# Editing a minibinder against 2-amino-4-hydroxy-6-hydroxymethyldihydropteridine diphosphokinase

The target is 2-amino-4-hydroxy-6-hydroxymethyldihydropteridine diphosphokinase.

Target sequence: MNHSKNATDSHNEDQTNTEPTDAYIALGSNVGDRERLLHEALLLIDRHPAIQVTRISGIYETDPVGYTDQPAFLNMTAALSTTLAPIELLHVLLEFEQQLGRTRDIRWGPRTIDLDLLLMADVQMDEEVLTLPHPRMMERAFVLVPLHEVLSSGHPLQEQVNQIAVRALKDGEEGIALWNTINWPGASAHSAN

Starting binder sequence: MLEKILRLLDLIDQFFEAVDNGAPEEVLIELAKQFMKVFRELMEELEAAGYIIDDEETQAEPDKLMERIRDFTRWQQWNMPP

Structure prediction before any mutation:
């Protein structure tokens, strides 16, 4: 009898309904009130029902990119806990970029925020819409320096990221320097309810 | 103010067209410098006006500009050295 009913593919893979997945994003702004916009972005992301901001880096300033006279960037990274799949998270981040860029008030100026997905656990993917790990992250101090502050000690890339980031900060690559810090009760676990 | 917003949108379009066509770095530098000059002038106008834009047509173009600026600056940050 070769038609024994197999358990559905789901009974081992239903165990993939484990705890939420770690994700890491880069946040950047170089127009307007840069630090305020970074903080607003973190709050917006943390309010999403499927996302929790668990850790944040310091805020770093880097030399203006491209050509002279551009405003310098402020950059940071955040660790997220999420139940979203990579493509779903990407779309949520793109929606937040749109929302944050549309604010109007009497102090309205152009507001721009970049939210880039860097890593999701140990996911490797190479799709036209999304490549993980981010294909350029290992080349840029503005990402690696803040990232080493939040990357989990157990992450496969942790040691490599840490070594490169410490070197980049020490050498002042891209003119990177600590700008400020935000007090994030990331431990937001203690502020639950 | 609208004239500068439309000019900035045009400069971003010219910049990415130049990238796609493999233009020399000097062309990219000149386009970026023109962008920054007009951008600074716009910021001065917005500051002087108390950052008030209150008509529908002007409102739509700032939103479009913000989207394009994000693309422009993100591309530069990832792809160009400081």
């Amino acid at each position: 009898m070769n038609h024994s009913k197999n358990a559905t593919d789901s009974h081992n893979e239903d165990q993939t309904n484990t705890e939420p997945t770690d994700a890491y994003i880069a946040l950047g702004s170089n127009v307007g009130d840069r630090e305020r916009l970074l903080h607003e972005a973190l709050l917006l992301i943390d309010r999403h029902p499927a996302i929790q901001v668990t850790r944040i880096s310091g805020i770093y300033e880097t030399d203006p990119v491209g050509y002279t006279d551009q405003p310098a960037f402020l950059n940071m990274t955040a660790a997220l806990s999420t139940t979203l799949a990579p493509i779903e998270l990407l779309h949520v981040l793109l929606e937040f970029e749109q929302q944050l860029g549309r604010t109007r008030d009497i102090r309205w100026g152009p507001r721009t925020i970049d939210l880039d997905l860097l890593l999701m656990a140990d996911v490797q993917m190479d799709e036209e819409v999304l490549t993980l790990p981010h294909p350029r992250m290992m080349e840029r101090a503005f990402v690696l320096v803040p990232l080493h502050e939040v990357l989990s000690s157990g992450h496969p890339l942790q040691e490599q990221v840490n070594q490169i980031a410490v070197r980049a900060l020490k050498d002042g690559e891209e003119g990177i320097a600590l700008w400020n810090t935000i007090n994030w009760p990331g431990a937001s676990a203690h502020s639950a309810n | 103010m609208l004239e500068k917003i439309l000019r900035l949108l045009d400069l971003i379009d010219q910049f990415f067209e130049a990238v796609d066509n493999g233009a020399p770095e000097e062309v990219l530098i000149e386009l970026a410098k023109q962008f920054m000059k007009v951008f600074r002038e716009l910021m001065e106008e917005l500051e002087a006006a108390g950052y008030i834009i209150d008509d529908e047509e002007t409102q739509a173009e700032p939103d479009k500009l913000m989207e394009r600026i994000r693309d422009f600056t993100r591309w530069q940050q990832w792809n160009m050295p400081p």

All structures and outcomes described here are computational predictions, and none has been tested in the laboratory.

## The binding face of helix 3

Round 1 makes I69Y+W78K in the binder's helix 3. I69 only grazes target T112. W78 hydrogen-bonds to target D116, makes a backbone hydrogen bond with R140, and lies among target residues including H134, R136, M137, F142 and V143.

The pair is favored by the calculation and gives the new working design. Y69 hydrogen-bonds to target N30 and packs against V31 and T112, while K78 trades the tryptophan's broad packing for contact with target R136, a like charge. The tyrosine's reach and hydroxyl group may help, but this round cannot separate the two edits.

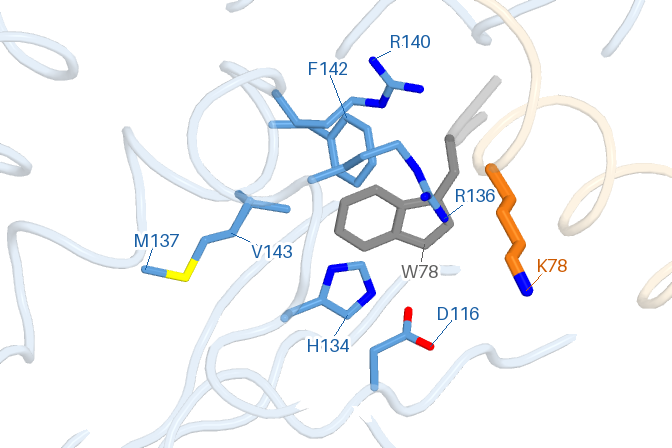
W78K, with the old side chain in gray, the new one in orange, and target residues including D116, R136 and F142 in blue. These views use one predicted model apiece and draw its polar contacts as dashes; the description keeps to bonds found in a majority of the models.

Round 2 tries R74H+Q77V. Binder R74 forms salt bridges with target E97 and D116, and binder Q77 rests on target F142 and makes a backbone hydrogen bond with R140. Predicted affinity falls sharply, and neither edit is kept. The model cannot place the variant reliably. A shorter, mostly neutral histidine probably cannot sustain the salt bridges, and valine suits helices poorly, so either edit could be responsible.

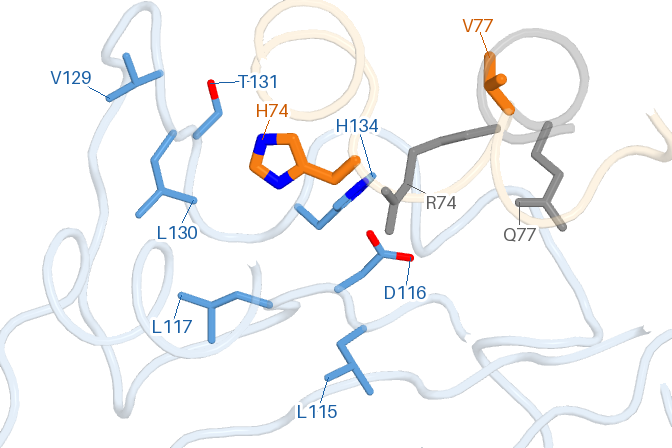
R74H+Q77V, shown with target residues including L115, D116 and H134.

Round 3 introduces T73L+Q76T. Binder T73 lies against target F73, while binder Q76 packs against target Y67 and hydrogen-bonds to its backbone. By the model, this variant is less likely to bind, so the working design stands. Its position on the target is uncertain. Leucine may crowd a site suited to a small residue, or threonine may be too short to replace the glutamine.

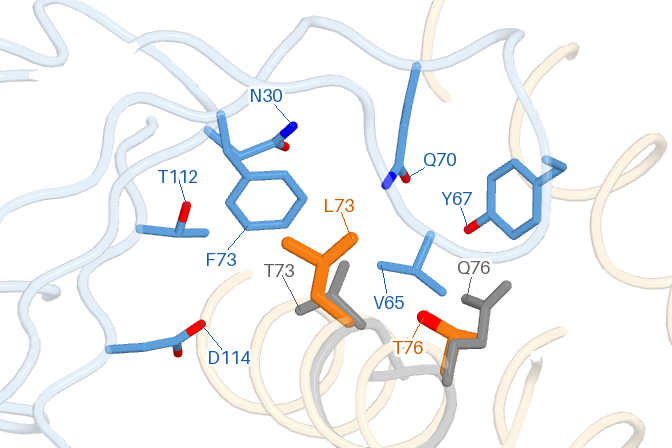
T73L+Q76T, with target residues including N30, Y67 and F73.

Round 4 combines R70E+Q77M. Binder R70 makes only glancing contact with target E97, Q98, I113 and D114, and binder Q77 meets target R140 and F142. The calculation strongly disfavors the pair, which is dropped. No dependable complex emerges. Glutamate would plausibly be repelled by the target's E97 and D114, although the loss of the glutamine amide may also matter.

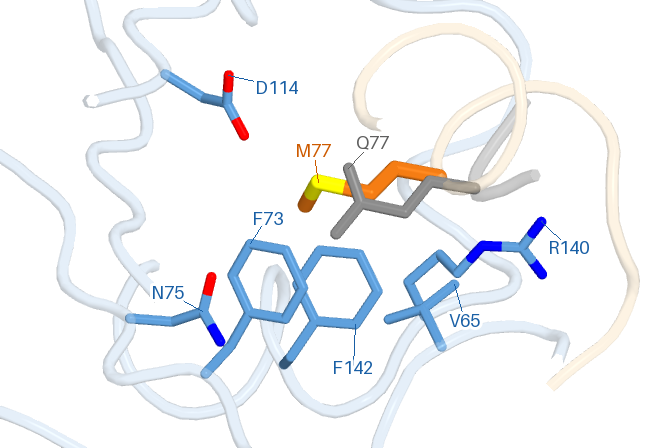
Q77M, with target residues including F73, N75, R140 and F142.

Round 5 makes R70L alone, replacing the same arginine at the edge of the target's E97 and D114. The edit is expected to reduce affinity greatly and is set aside. The binding geometry is again unresolved. Since leucine adds no negative charge, the arginine itself seems to matter, perhaps through electrostatic attraction that needs little direct contact.

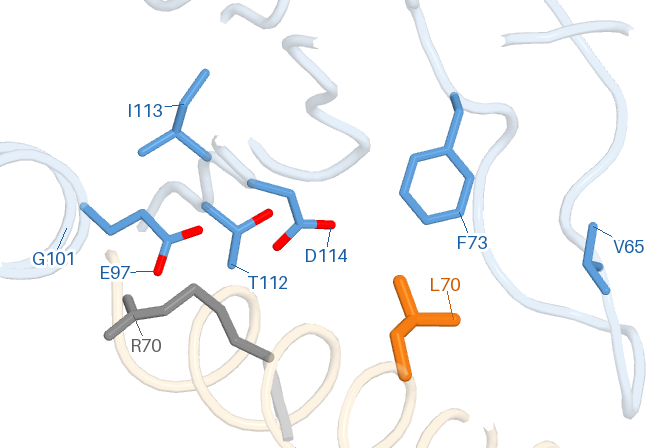
R70L, overlaid on the earlier design's pose, with target residues including E97, I113 and D114.

## Helices 1 and 2 and the loop before helix 3

Round 6 makes M36F in helix 2, where the methionine lies against target D69 and Q70. Predicted affinity rises substantially, and F36 joins the working design.

The phenylalanine keeps those neighbors and also reaches target P71. Elsewhere, binder I5, L42 and L46 come to rest on target W108, while binder Q76 and M80 lose their packing with target Y67 and G66, respectively. Aromatic rings pack well against proline, and the broader, less flexible side chain probably fits this target loop better.

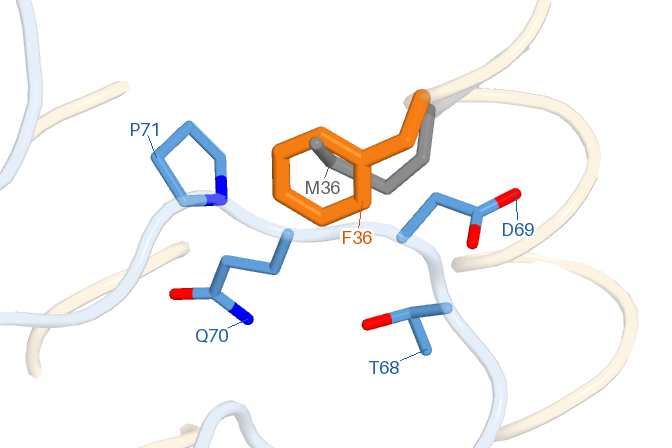
M36F beside target T68, D69, Q70 and P71.

Round 7 pairs I5M+G50Y. I5, in the binder's helix 1, touches target W108, and G50, in a binder loop, makes a backbone hydrogen bond with target R107. The variant is disfavored by the calculation and goes no further.

M5 finds no lasting partner, while Y50 leans on target R107. Binder L42 and L46 leave target W108, and binder Y51 loses its backbone hydrogen bond to that residue. The loop may need glycine's flexibility, but the methionine could equally be the cause.

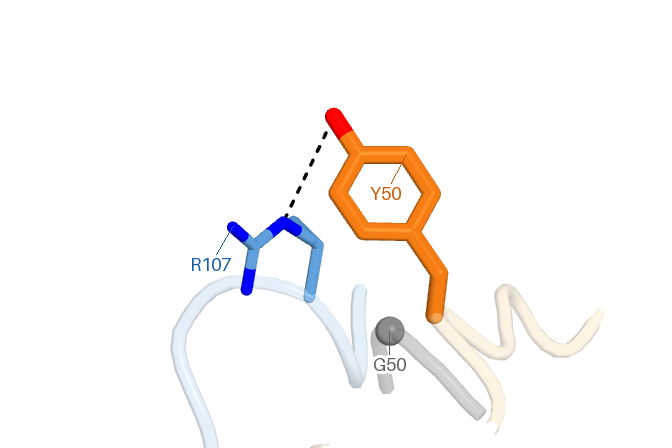
G50Y beside target R107.

## Along the length of helix 3

Round 8 makes K78W, restoring the starting residue. In the current working design, K78 forms a salt bridge with target D116 and a backbone hydrogen bond with R140. The model rates this variant far less likely to bind, so the lysine stays.

W78 hydrogen-bonds to target D116 and fills a pocket lined by target L118, H134, R136, M137, R140, F142 and V143. Meanwhile, binder I5 and L42 lose target W108, and binder F39 loses target V31. These contacts do not readily explain the result, and a well-filled pocket is evidently no guarantee of a better prediction.

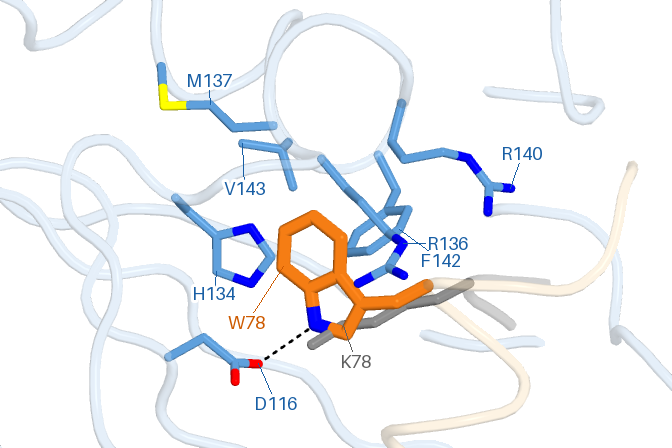
K78W among target residues including D116, H134, M137 and F142.

Round 9 tests R74P, replacing an arginine that now forms salt bridges with target E97, D114 and D116. Predicted affinity falls steeply, and R74 is retained. The model finds no convincing arrangement for the complex. Proline removes the positive charge and lacks the backbone NH that a helix needs, so it probably harms both the interface and the fold.

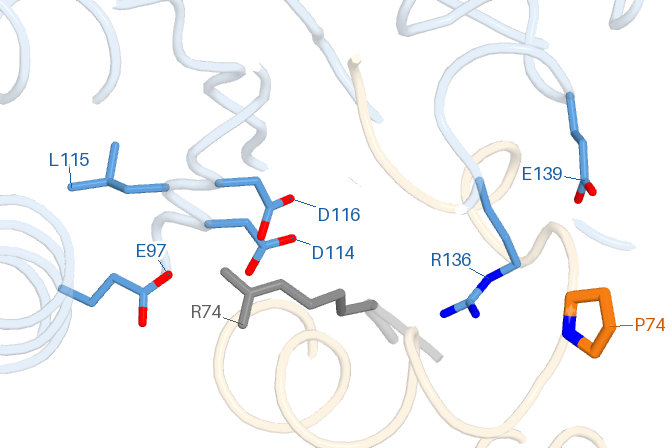
R74P, superimposed on the earlier design's pose, with target residues including E97, D114 and D116.

Round 10 makes D63S at a binder residue that only brushes target R102 and T103. This edit is expected to reduce affinity and is not carried forward. S63 has no consistent contact with the target. Binder I5, L42 and L46 part from target W108, while binder I52 meets target I106. The aspartate may supply a longer-range attraction to target R102 that neutral serine cannot.

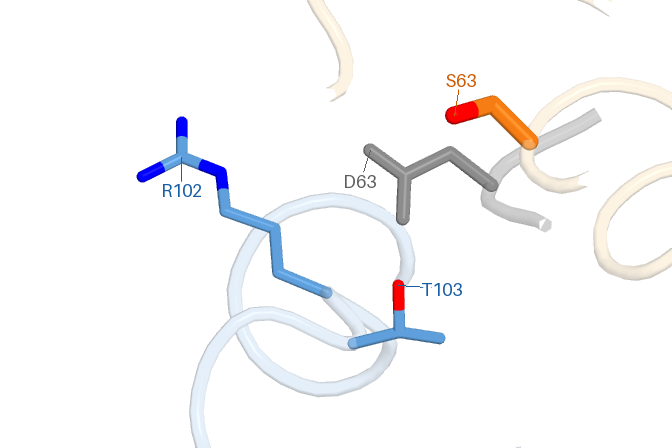
D63S near target R102 and T103.

Round 11 tries Y69W. The binder's tyrosine hydrogen-bonds to target N30 and sits against V31 and T112. The calculation heavily disfavors the edit, leaving the working design unchanged. There is no trustworthy structure to inspect, but tryptophan is bulkier and lacks the hydroxyl, which suggests that an aromatic ring alone does not satisfy this site.

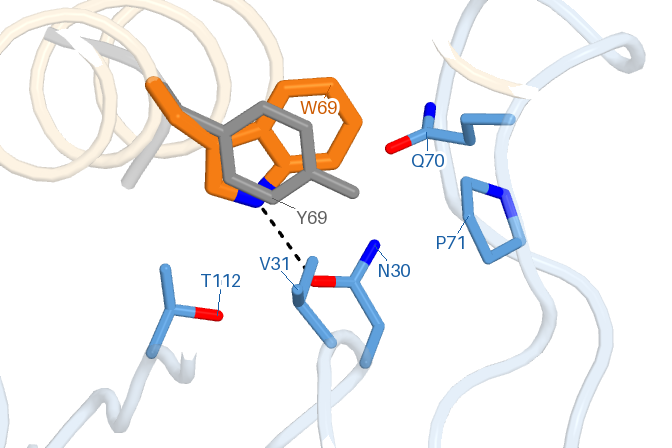
Y69W, with target residues including N30, V31 and T112.

Round 12 makes F39Y+Q76L. F39, on the binder's neighboring helix 2, contacts target V31, and binder Q76 now just skims target V65 and Q70. By the model, binding becomes much less likely, and both edits are discarded. The variant cannot be positioned with confidence. A hydroxyl beside the target's nonpolar V31 could be costly, as could leucine beside its polar Q70, and the two effects cannot be told apart.

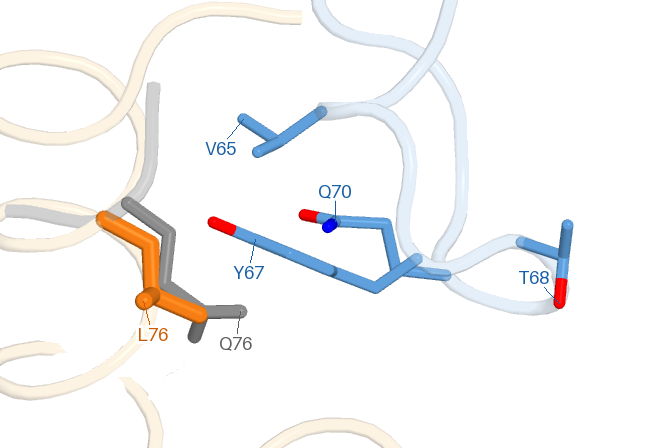
Q76L, with target V65, Y67, T68 and Q70.

## Helix 3, from the target's W108 loop to its F142 pocket

Round 13 makes P62R, early in helix 3, where the proline touches target W108. Predicted affinity is essentially unchanged, and the working design keeps P62.

R62 has no stable target partner. Binder I5, L42 and L46 lose target W108, while binder K33, Y51 and K78 gain contact with target T68, G109 and M137, respectively. The gains may offset the losses. Alternatively, packing on target W108 may count for little, which cautions against blaming its loss in rounds 7 and 10.

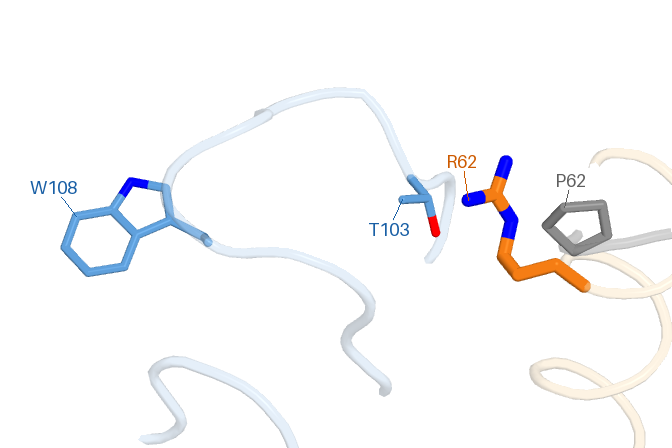
P62R, with target T103 and W108.

Round 14 tries Y69L, again replacing the tyrosine that meets target N30, V31 and T112. A large reduction in affinity is expected, so Y69 remains. The model settles on no reliable binding mode. Leucine offers neither ring nor hydroxyl, and together with Y69W this suggests that the site needs tyrosine's particular shape and its hydrogen bond to target N30.

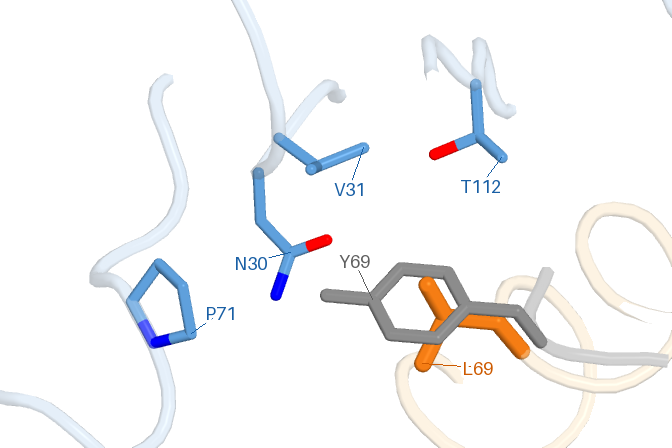
Y69L, overlaid on the earlier design's pose, with target N30, V31, P71 and T112.

Round 15 combines P62F+K78W. Binder P62 rests on target W108, and binder K78 has its salt bridge to target D116 and its backbone hydrogen bond with R140. The pair is strongly favored by the calculation, and both edits enter the working design.

F62 packs against target P110, and W78 makes the same pocket contacts as in round 8. Binder Y51 gains target G109, and binder T73 hydrogen-bonds to target N30. The contacts lost in round 8 are lost here too, so they alone cannot account for that outcome.

This variant differs from that of round 8 only by P62F, so phenylalanine makes the difference when W78 is present. It may seat one end of helix 3 so that the tryptophan becomes useful at the other. Whether F62 would also help alongside K78 is untested.

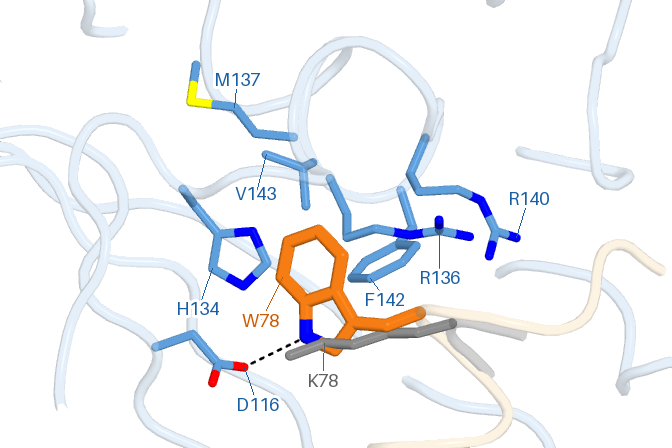
K78W, with target residues including D116, R136, R140 and V143.

Round 16 makes R70M. In this working design, binder R70 forms a salt bridge with target E97 and packs against both E97 and T112. Predicted affinity falls markedly, and the arginine is kept. M70 holds on to target T112 only, and binder Y51 and F62 lose target P110. Methionine is long and flexible but uncharged, so the missing positive charge is the likely cause, consistent with the leucine and glutamate variants.

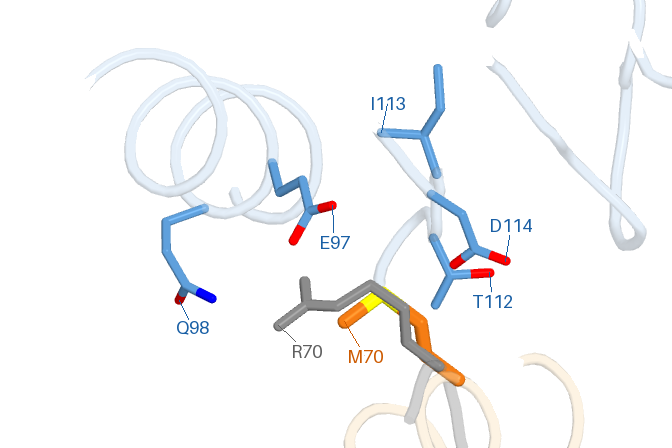
R70M, with target residues including E97, T112 and D114.

## What the target wants from a binder

The best design overall comes from round 15. It differs from the start by M36F+P62F+I69Y and has the original tryptophan at position 78. By the model, it is far more likely to bind than the starting design, and its interface is predicted with confidence.

Final binder sequence: MLEKILRLLDLIDQFFEAVDNGAPEEVLIELAKQFFKVFRELMEELEAAGYIIDDEETQAEFDKLMERYRDFTRWQQWNMPP

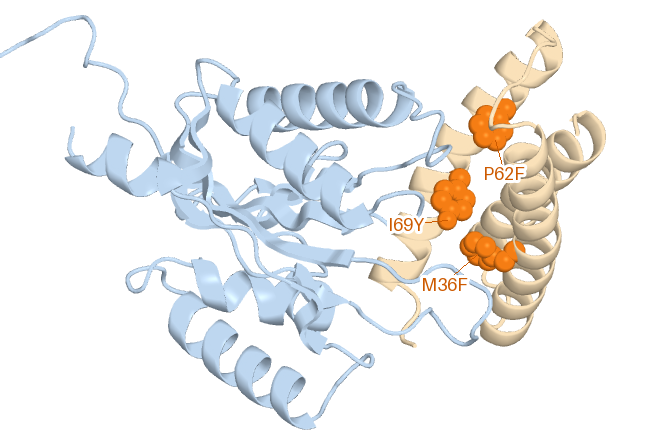
The whole final complex, with the target in pale blue, the binder in pale orange, and the side chains that differ from the start as orange spheres.

The predictions favor a binder whose helix 3 presents positive charge to the target's acidic patch. Binder R70 pairs with target E97, and binder R74 with target E97, D114 and D116. Polar residues add hydrogen bonds nearby: binder T73 to target N30, Q76 to target Y67 and Q70, and Q77 to target N75. These polar positions are edited only in pairs, so their individual importance is uncertain.

Around this center, the predictions favor aromatic side chains on the binder: phenylalanine at 36 against target Y67, Q70 and P71, tyrosine at 69 against target N30, V31 and T112, and phenylalanine at 62 against target P110. Tryptophan at 78 fills the target pocket around D116 and F142, but its value depends on context, since the design carrying it is favored with F62 and disfavored with P62.

The calculations argue against removing the positive charge at binder position 70 or 74, putting proline in the middle of helix 3, or exchanging Y69 for tryptophan or leucine. They also suggest care with charged binder residues such as D63, whose replacement can lower predicted affinity even when they scarcely touch the target.